Interviewer: The target is the cupin fold metalloprotein WbuC from Pseudomonadota, with this sequence: MRVIEASELAELSARAAQLPRRRLNLNLHGEPADPVQRMVIAFEPDTYIRAHRHPAQFETFILLQGRCSLLTFAEDGAVERRIELADDATRVVEIPAGTWHSLVSGAPGTQVVEVKPGPYQPTTEADFAAWAPPEGHAAAAACRDWIRGCRIGERFNFQG

The starting nanobody, numbered straight along its chain, is: QVQLQESGGGLVQAGGSLRLSCAASGRTSDIKTMGWFRQAPGKEREFVAAIILKAGITNYADSVKGRFTISRDNAKNTVYLQMNSLKPEDTAVYYCAALVGGYDPYEKDYWGQGTQVTVSS

Backbone model:
């Protein structure tokens, strides 16, 4: 039995905020080969999560603390859904395999639990959205800010 | 804070071999994955190879499969890239990279300064 105390979750967010990517996972599964991947993801408002998909894996997201937005996209990059996760609103969302999506944090110290099938499957280059800038690209911060404010039907204008 | 130091780059004739090393120092206990990327002049940085340090699970770009081998020495916090059957198109700056807390082969928290590999015809 593994118990995650409130102080360990607080430390997870503090460490995420000190990392260059401004995010950190606490894995509950012991190995990449585990048939169920489950983790706590800590991420910050300035974290950039490149829009991507998992061709063979669904993902369940459960808000643990803070607030964030989950966005889904059409193949051409148009926003299809925007789901706000917050304490007094939606707390749980599940996306099917193959769904283009991203998340953006709305509050410092935001944490979500992610559950997806294992074994671990690496994201390939084809499974990052071509319209979304890579991490570290000069346009990444602009894309993150667009994700925070975008509406259904809108597209990000990236020429990369 | 993590620092990555590459070594082993240089000039080699086509068909030759090189072995790159990357030593990690600093707060290394949280590093789960290390890998190699490369950037040729005028091109985007591209993935070469990655290894999940504890499990030893490897991933390779299609362009290097069968020619390159990534390995690790966890006691030394070091990963290696053995590059065999080198081609002129392998000419690039090779970067070591590390990911804290995850297995993603493509997105990394820390990057080295890079080491030049030049493959002559």
């Amino acid at each position: 039995m593994r118990v995650i105390e409130a102080s360990e979750l607080a430390e997870l967010s503090a460490r995420a905020a000190q990392l260059p990517r401004r995010r950190l996972n606490l894995n509950l599964h012991g190995e990449p080969a585990d048939p169920v991947q489950r983790m706590v993801i800590a991420f910050e408002p300035d974290t950039y999560i490149r829009a991507h998909r998992h061709p063979a894996q669904f993902e369940t997201f459960i808000l643990l603390q803070g607030r964030c937005s989950l966005l889904t996209f059409a193949e051409d990059g148009a926003v299809e859904r925007r789901i706000e996760l917050a304490d007094d609103a939606t707390r749980v969302v599940e996306i099917p395999a193959g769904t283009w999506h991203s998340l953006v944090s709305g509050a410092p110290g935001t944490q979500v639990v992610e559950v997806k099938p294992g074994p671990y499957q690496p994201t390939t280059e084809a499974d990052f959205a071509a319209w979304a800038p890579p991490e570290g690209h000069a346009a990444a911060a602009a894309c993150r800010d667009w994700i925070r404010g975008c509406r259904i039907g809108e597209r990000f204008n990236f020429q990369g | 804070q993590v620092q990555l130091q590459e070594s082993g780059g240089g000039l080699v004739q086509a068909g030759g071999s090189l072995r790159l090393s990357c030593a990690a120092s600093g707060r290394t206990s949280d590093i789960k994955t290390m890998g190699w990327f490369r950037q040729a002049p005028g091109k985007e940085r591209e993935f070469v190879a990655a290894i999940i340090l504890k499990a030893g699970i490897t991933n390779y770009a299609d362009s290097v499969k069968g020619r390159f081998t990534i390995s690790r020495d966890n006691a030394k916090n070091t990963v290696y890239l053995q590059m065999n059957s080198l081609k002129p198109e392998d000419t690039a700056v090779y970067y070591c990279a590390a990911l804290v807390g995850g297995y993603d082969p493509y997105e990394k928290d820390y990057w080295g300064q890079g080491t030049q590999v030049t493959v002559s015809s």

Designer: Every structure and outcome here is a computed prediction, and none comes from a measurement.

Interviewer: The first step is D109G. What does that remove?

Designer: The binder's Asp109, in CDR3, rests against target Pro20 and Arg21 and hydrogen-bonds to the arginine's backbone. With glycine, computed binding goes down sharply, and the binder has no reliable placement. Losing that anchor and loosening the loop may both contribute.

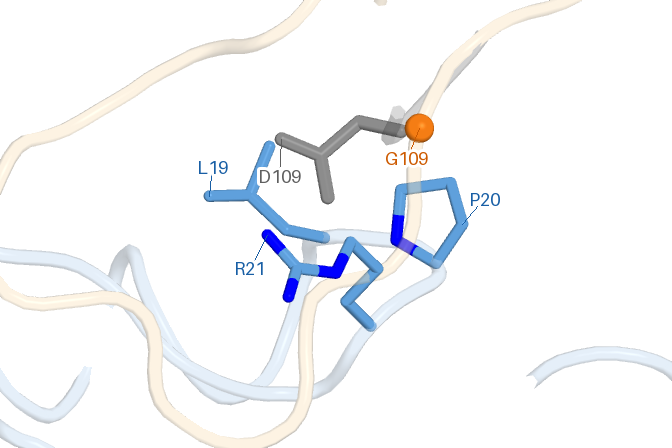
D109G is overlaid on the earlier pose, with the old side chain gray, the new residue orange and target Leu19, Pro20 and Arg21 blue. Only one of the repeated predictions is pictured each time, with dashes for its possible hydrogen bonds; the description keeps to bonds found in a majority of the models.

Interviewer: What about D30Y, in CDR1?

Designer: The binder's Asp30 forms a salt bridge with target Arg15. Tyrosine is predicted to destabilize the complex. The pose is too uncertain to read contacts from, but a neutral ring cannot keep the charge pairing, which is the likely cost.

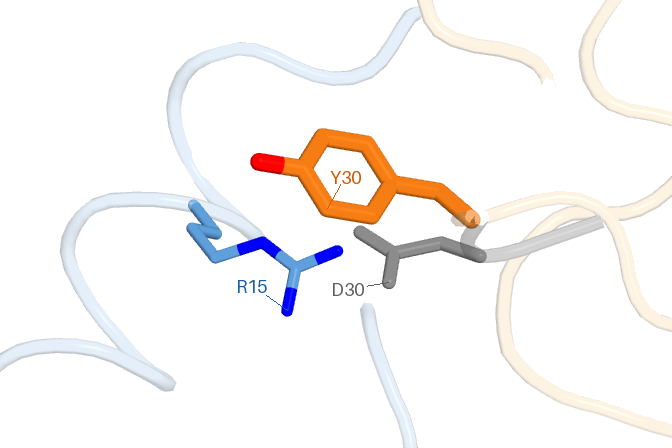
D30Y is shown beside target Arg15.

Interviewer: And D30E, at the same position?

Designer: The same bridge to target Arg15 is at stake. Predicted affinity rises, and this design becomes the incumbent, the one that further steps build on. Glutamate keeps the bridge and also lies against the arginine, perhaps because its extra methylene gives it more reach.

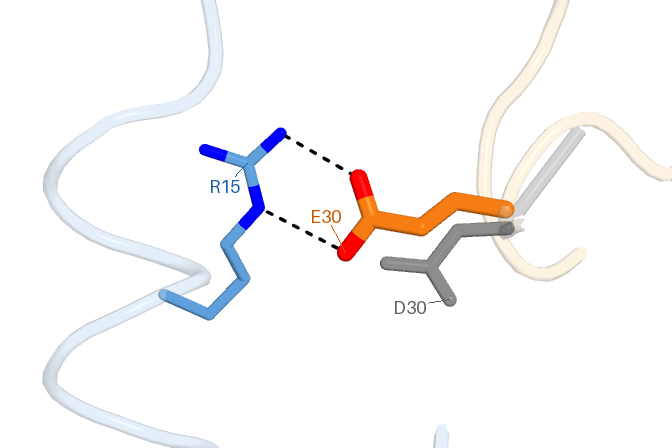
D30E is shown beside target Arg15.

Interviewer: How does Y106G fare?

Designer: Tyr106, in the binder's CDR3, covers target Thr123, Thr124, Glu125 and Phe128, with a hydrogen bond to the Glu125 backbone. The replacement is predicted to be severely damaging. Glycine makes no lasting contact, and binder Val100 also loses touch with target Leu24. This patch seems to need a large side chain across it.

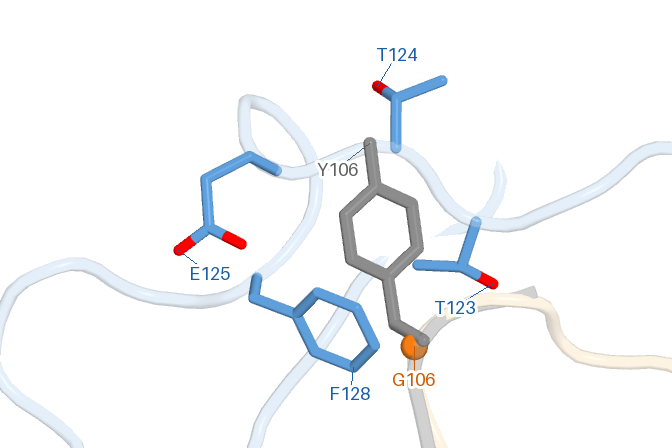
Y106G appears with target Thr123, Thr124, Glu125 and Phe128.

Interviewer: The next step pairs I57F with K108A. Where do they sit?

Designer: Ile57, in the binder's CDR2, touches target Pro32, while Lys108 in CDR3 only grazes target Arg21. Together the replacements are computed to be favorable, and both join the incumbent.

Phe57 now lies against target Tyr120, and Ala108 remains marginal. Binder Tyr103 gains contact with target His29, and binder Asp104 hydrogen-bonds to target Thr123. Some contacts go, including the backbone hydrogen bond from Tyr103 to target Tyr120. The pairing of aromatic rings may help, as may removing a positive charge near an arginine, but neither replacement can be credited alone.

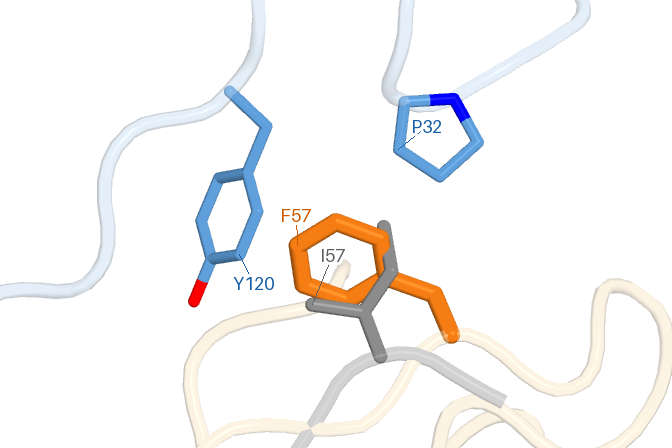
I57F is drawn with target Pro32 and Tyr120.

Interviewer: What does A55H do?

Designer: Ala55, also in the binder's CDR2, sits against target Pro32. Histidine is predicted to be tolerated, with essentially no change, so the incumbent keeps alanine. The new side chain touches target Glu31 and Pro32 and hydrogen-bonds to the backbone of target Gly30. These added contacts bring no gain, possibly because taking a polar ring out of water offsets them.

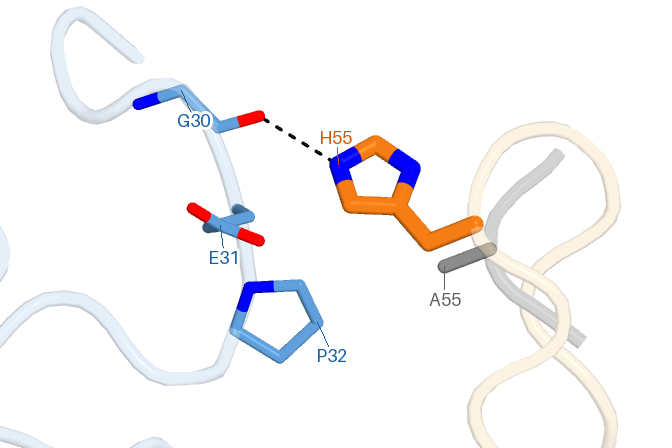
A55H appears alongside target Gly30, Glu31 and Pro32.

Interviewer: Back in CDR3, what happens with E107I?

Designer: In the incumbent, Glu107 forms a salt bridge with target Arg23, leans on target Arg21 and makes a backbone hydrogen bond to it. Predicted affinity falls steeply. Isoleucine touches target Arg21 and Glu135 but makes neither polar link, and binder Val100 and Tyr103 lose contacts too. An acid probably suits this pair of arginines much better than a hydrocarbon does.

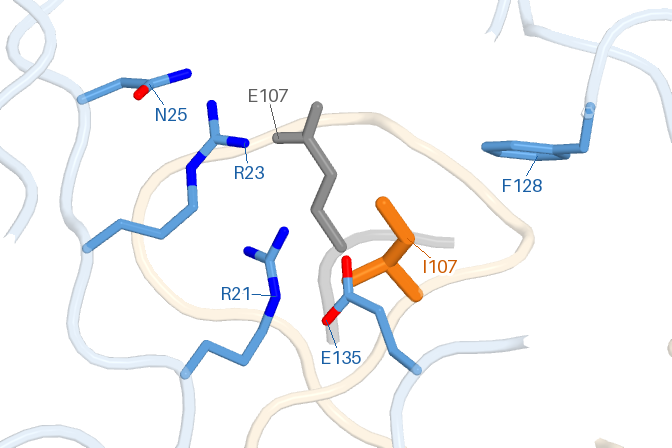
E107I is shown among target Arg21, Arg23, Asn25, Phe128 and Glu135.

Interviewer: And Y103L together with Y110I?

Designer: Both are in the binder's CDR3, where Tyr103 nestles against target His29, Pro32 and Tyr120, and Tyr110 rests on target Pro20. The pair is computed to be strongly unfavorable, and no dependable arrangement of the complex emerges. Flat aromatic rings often fit prolines well, and branched side chains may be poor substitutes, though the loss cannot be assigned to either position.

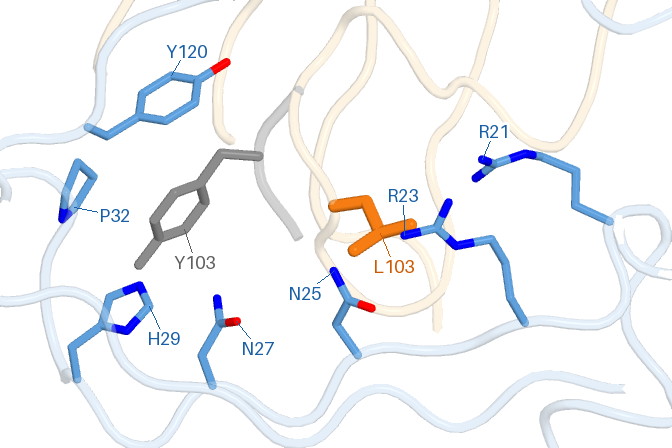
Y103L is overlaid on the earlier pose, among target residues including His29, Pro32 and Tyr120.

Interviewer: What comes of combining Y106R and A108R?

Designer: At this stage binder Tyr106 touches target Thr123 and Phe128 and hydrogen-bonds to target Glu125, while binder Ala108 hardly reaches target Arg21. Computed binding goes down by a wide margin. Arg106 still spans the patch and bonds to the Thr123 backbone, whereas Arg108 only brushes target Arg21 and Glu135. Between them, binder Glu107 loses its backbone hydrogen bond to Arg21. Added positive charge near the target's arginines is a plausible cause.

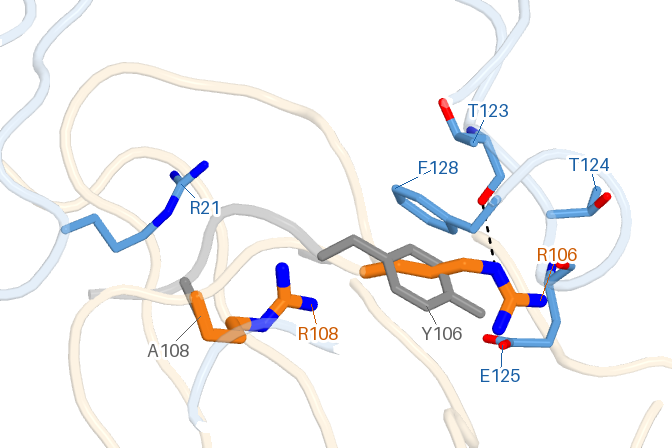
Y106R and A108R appear with target Arg21, Thr123, Thr124, Glu125 and Phe128.

Interviewer: How about Y103F?

Designer: This removes the hydroxyl from the binder ring that meets target His29, Pro32 and Tyr120. It is predicted to destabilize the complex greatly. Phenylalanine lies along the target from His29 to Pro32 and leaves Tyr120. Binder Ala55 and Phe57 lose contacts, while its framework residues Glu44 and Phe47 gain some, suggesting that the whole nanobody shifts. The hydroxyl may help set the ring's position, although it has no steady hydrogen bond to the target in this incumbent.

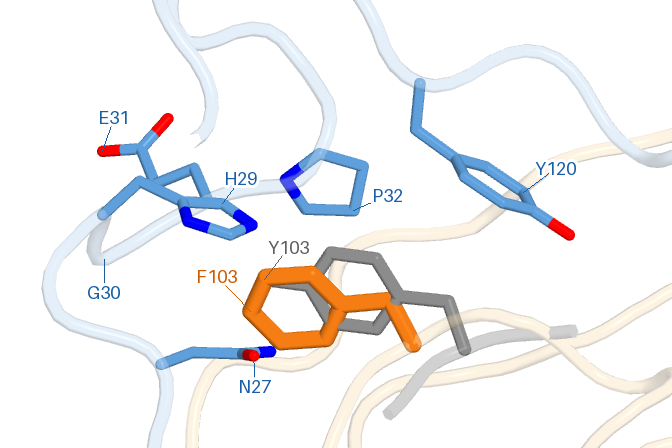
Y103F is drawn with target Asn27, His29, Gly30, Glu31, Pro32 and Tyr120.

Interviewer: What does Y106R do by itself?

Designer: It again replaces the binder ring that meets target Thr123, Glu125 and Phe128. Predicted affinity falls, though less than with the double replacement. Arginine bonds to the backbone of target Thr123 and touches Thr124 and Phe128, so its length apparently makes up for part of the ring. The comparison also implies that A108R adds harm of its own, at least alongside Arg106.

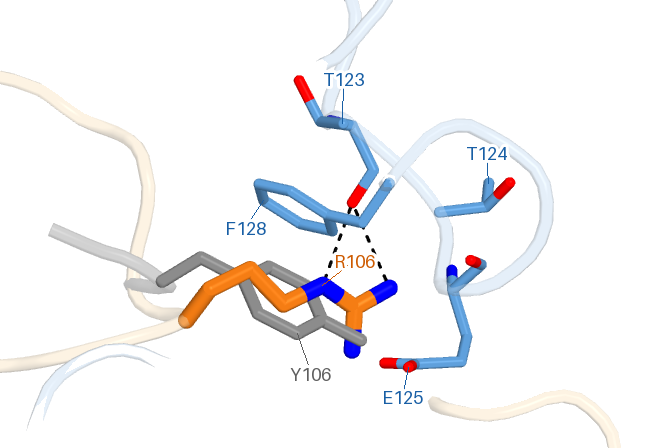
Y106R is shown with target Thr123, Thr124, Glu125 and Phe128.

Interviewer: Next is L99F. What does the leucine touch?

Designer: Leu99, early in the binder's CDR3, only skims target Arg21. Phenylalanine is predicted to be highly damaging, leaving the binder without a trustworthy pose. So faint a contact does not explain this. The larger ring might disturb the loop's own packing.

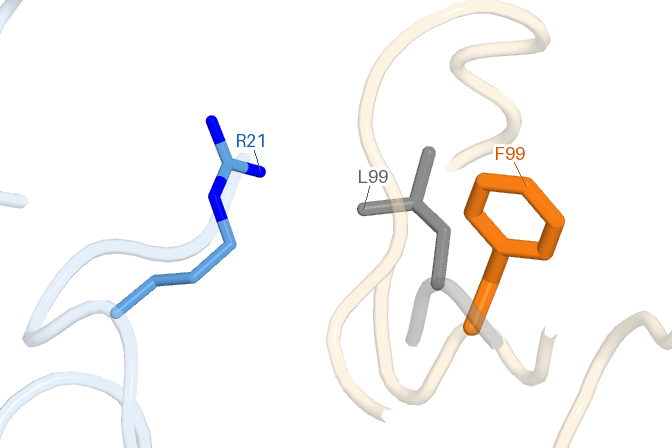
L99F appears beside target Arg21.

Interviewer: E30D restores the starting residue. How does that compare?

Designer: Binder Glu30 holds the salt bridge with target Arg15. Computed binding stays about level, and the incumbent retains glutamate. Aspartate makes the same bridge, so in this background the charge seems to matter more than the length. The earlier advantage of glutamate may depend on its surroundings.

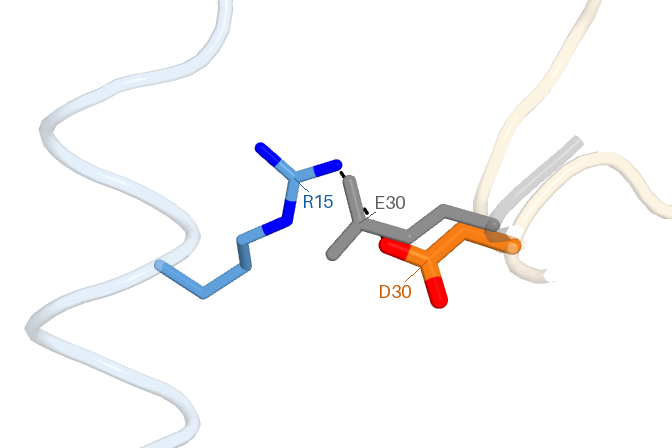
E30D is drawn next to target Arg15.

Interviewer: What about the charge reversal K32E?

Designer: Lys32, in the binder's CDR1, has no persistent contact with the target. The replacement is predicted to stabilize the complex, and it is carried into the incumbent. Glu32 hydrogen-bonds to target Asn27. Binder Tyr103 gains hydrogen bonds to target His29 and Tyr120, although binder Tyr106 loses its bond to target Glu125. The gain may come from the new polar contacts, from shedding positive charge near an arginine-rich surface, or from both.

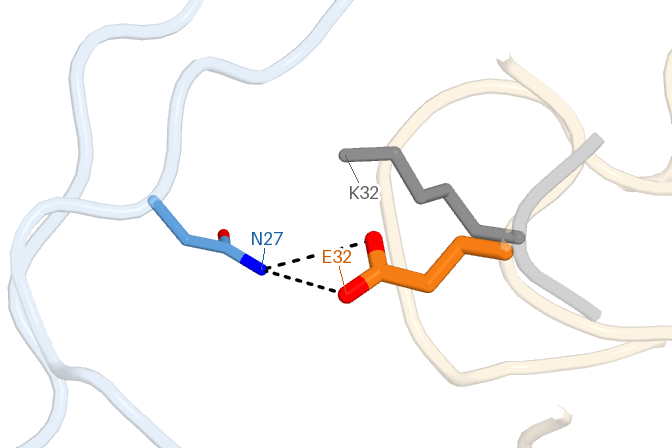
K32E is shown with target Asn27.

Interviewer: How do N59M and G101L do together?

Designer: Asn59, in the binder's CDR2, rests on target Pro122, and Gly101 in CDR3 lies just within reach of target Leu24 and Asn25. Predicted affinity falls a long way. Met59 touches target Tyr120 instead, and Leu101 meets target Leu24, Asn25 and Leu26, while binder Gln1 and Arg27 come away from target Arg15. Bulk in place of glycine could be tilting the binder, but the methionine may share responsibility.

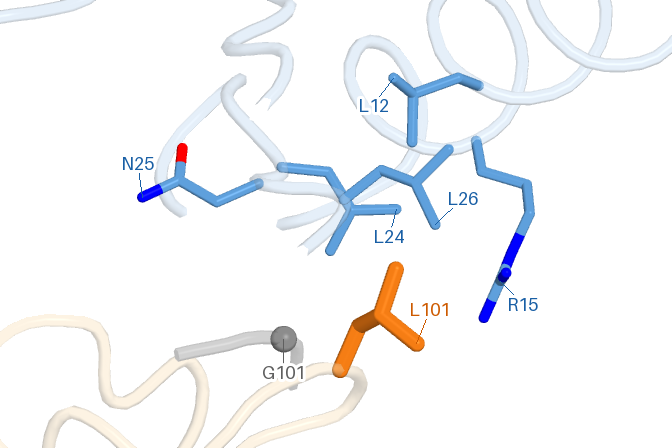
G101L appears among target Leu12, Arg15, Leu24, Asn25 and Leu26.

Interviewer: And E107I, now that the binder carries Glu32?

Designer: Binder Glu107 still bridges to target Arg23 and makes its backbone hydrogen bond to target Arg21. The replacement is computed to be unfavorable, though less severely than before. Isoleucine again touches target Arg21 and Glu135 without either polar link. A loss in both backgrounds strengthens the inference that the acid matters.

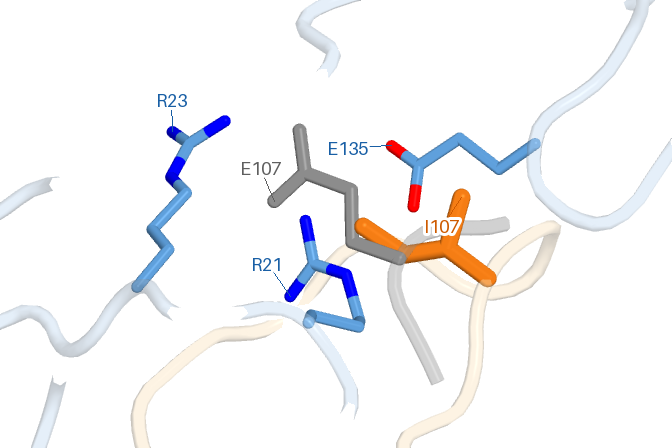
E107I is drawn with target Arg21, Arg23 and Glu135.

Interviewer: What happens with G101Q plus D109Y?

Designer: Binder Gly101 lightly brushes target Leu24 and Asn25, while binder Asp109 sits on target Pro20 and now forms a salt bridge with target Arg21. Computed binding goes down heavily, and the binder's placement becomes uncertain. Crowding at 101 and lost charge at 109 would each fit earlier steps, but this one cannot separate them.

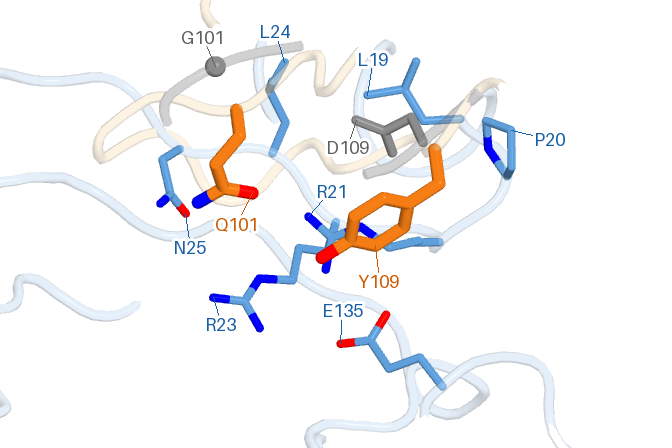
G101Q and D109Y are overlaid on the earlier pose, with target residues including Pro20, Arg21, Leu24 and Asn25.

Interviewer: Which design comes out best overall?

Designer: The incumbent carrying D30E, K32E, I57F and K108A. Its predicted binding is far better than that of the starting design, and its interface is modelled with confidence. Its sequence is: QVQLQESGGGLVQAGGSLRLSCAASGRTSEIETMGWFRQAPGKEREFVAAIILKAGFTNYADSVKGRFTISRDNAKNTVYLQMNSLKPEDTAVYYCAALVGGYDPYEADYWGQGTQVTVSS

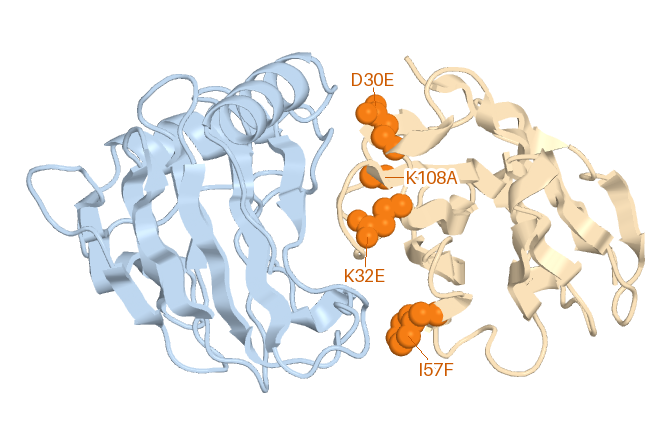
The whole final complex shows the target in pale blue and the binder in pale orange, with side chains that differ from the start as orange spheres.

Interviewer: So what does this target want from a binder?

Designer: The predictions favor acids facing its arginines: glutamate or aspartate at binder position 30 for target Arg15, Glu107 for target Arg23, and Asp109 for target Arg21. They also prefer glutamate to lysine at binder position 32, beside target Asn27.

They favor aromatic rings across much of the remaining surface. Binder position 103 calls for tyrosine, hydroxyl included, against target His29, Pro32 and Tyr120, and position 106 for tyrosine against target Phe128. Binder Phe57 on target Tyr120 and binder Tyr110 on target Pro20 fit the pattern, though their support comes only from paired replacements.

The predictions argue against arginine at binder position 106, especially with another at 108, against phenylalanine at 99 and, less certainly, against bulk at 101. Extra contacts alone earn little, and the favored designs keep the charge pairs and the CDR3 tyrosines in place.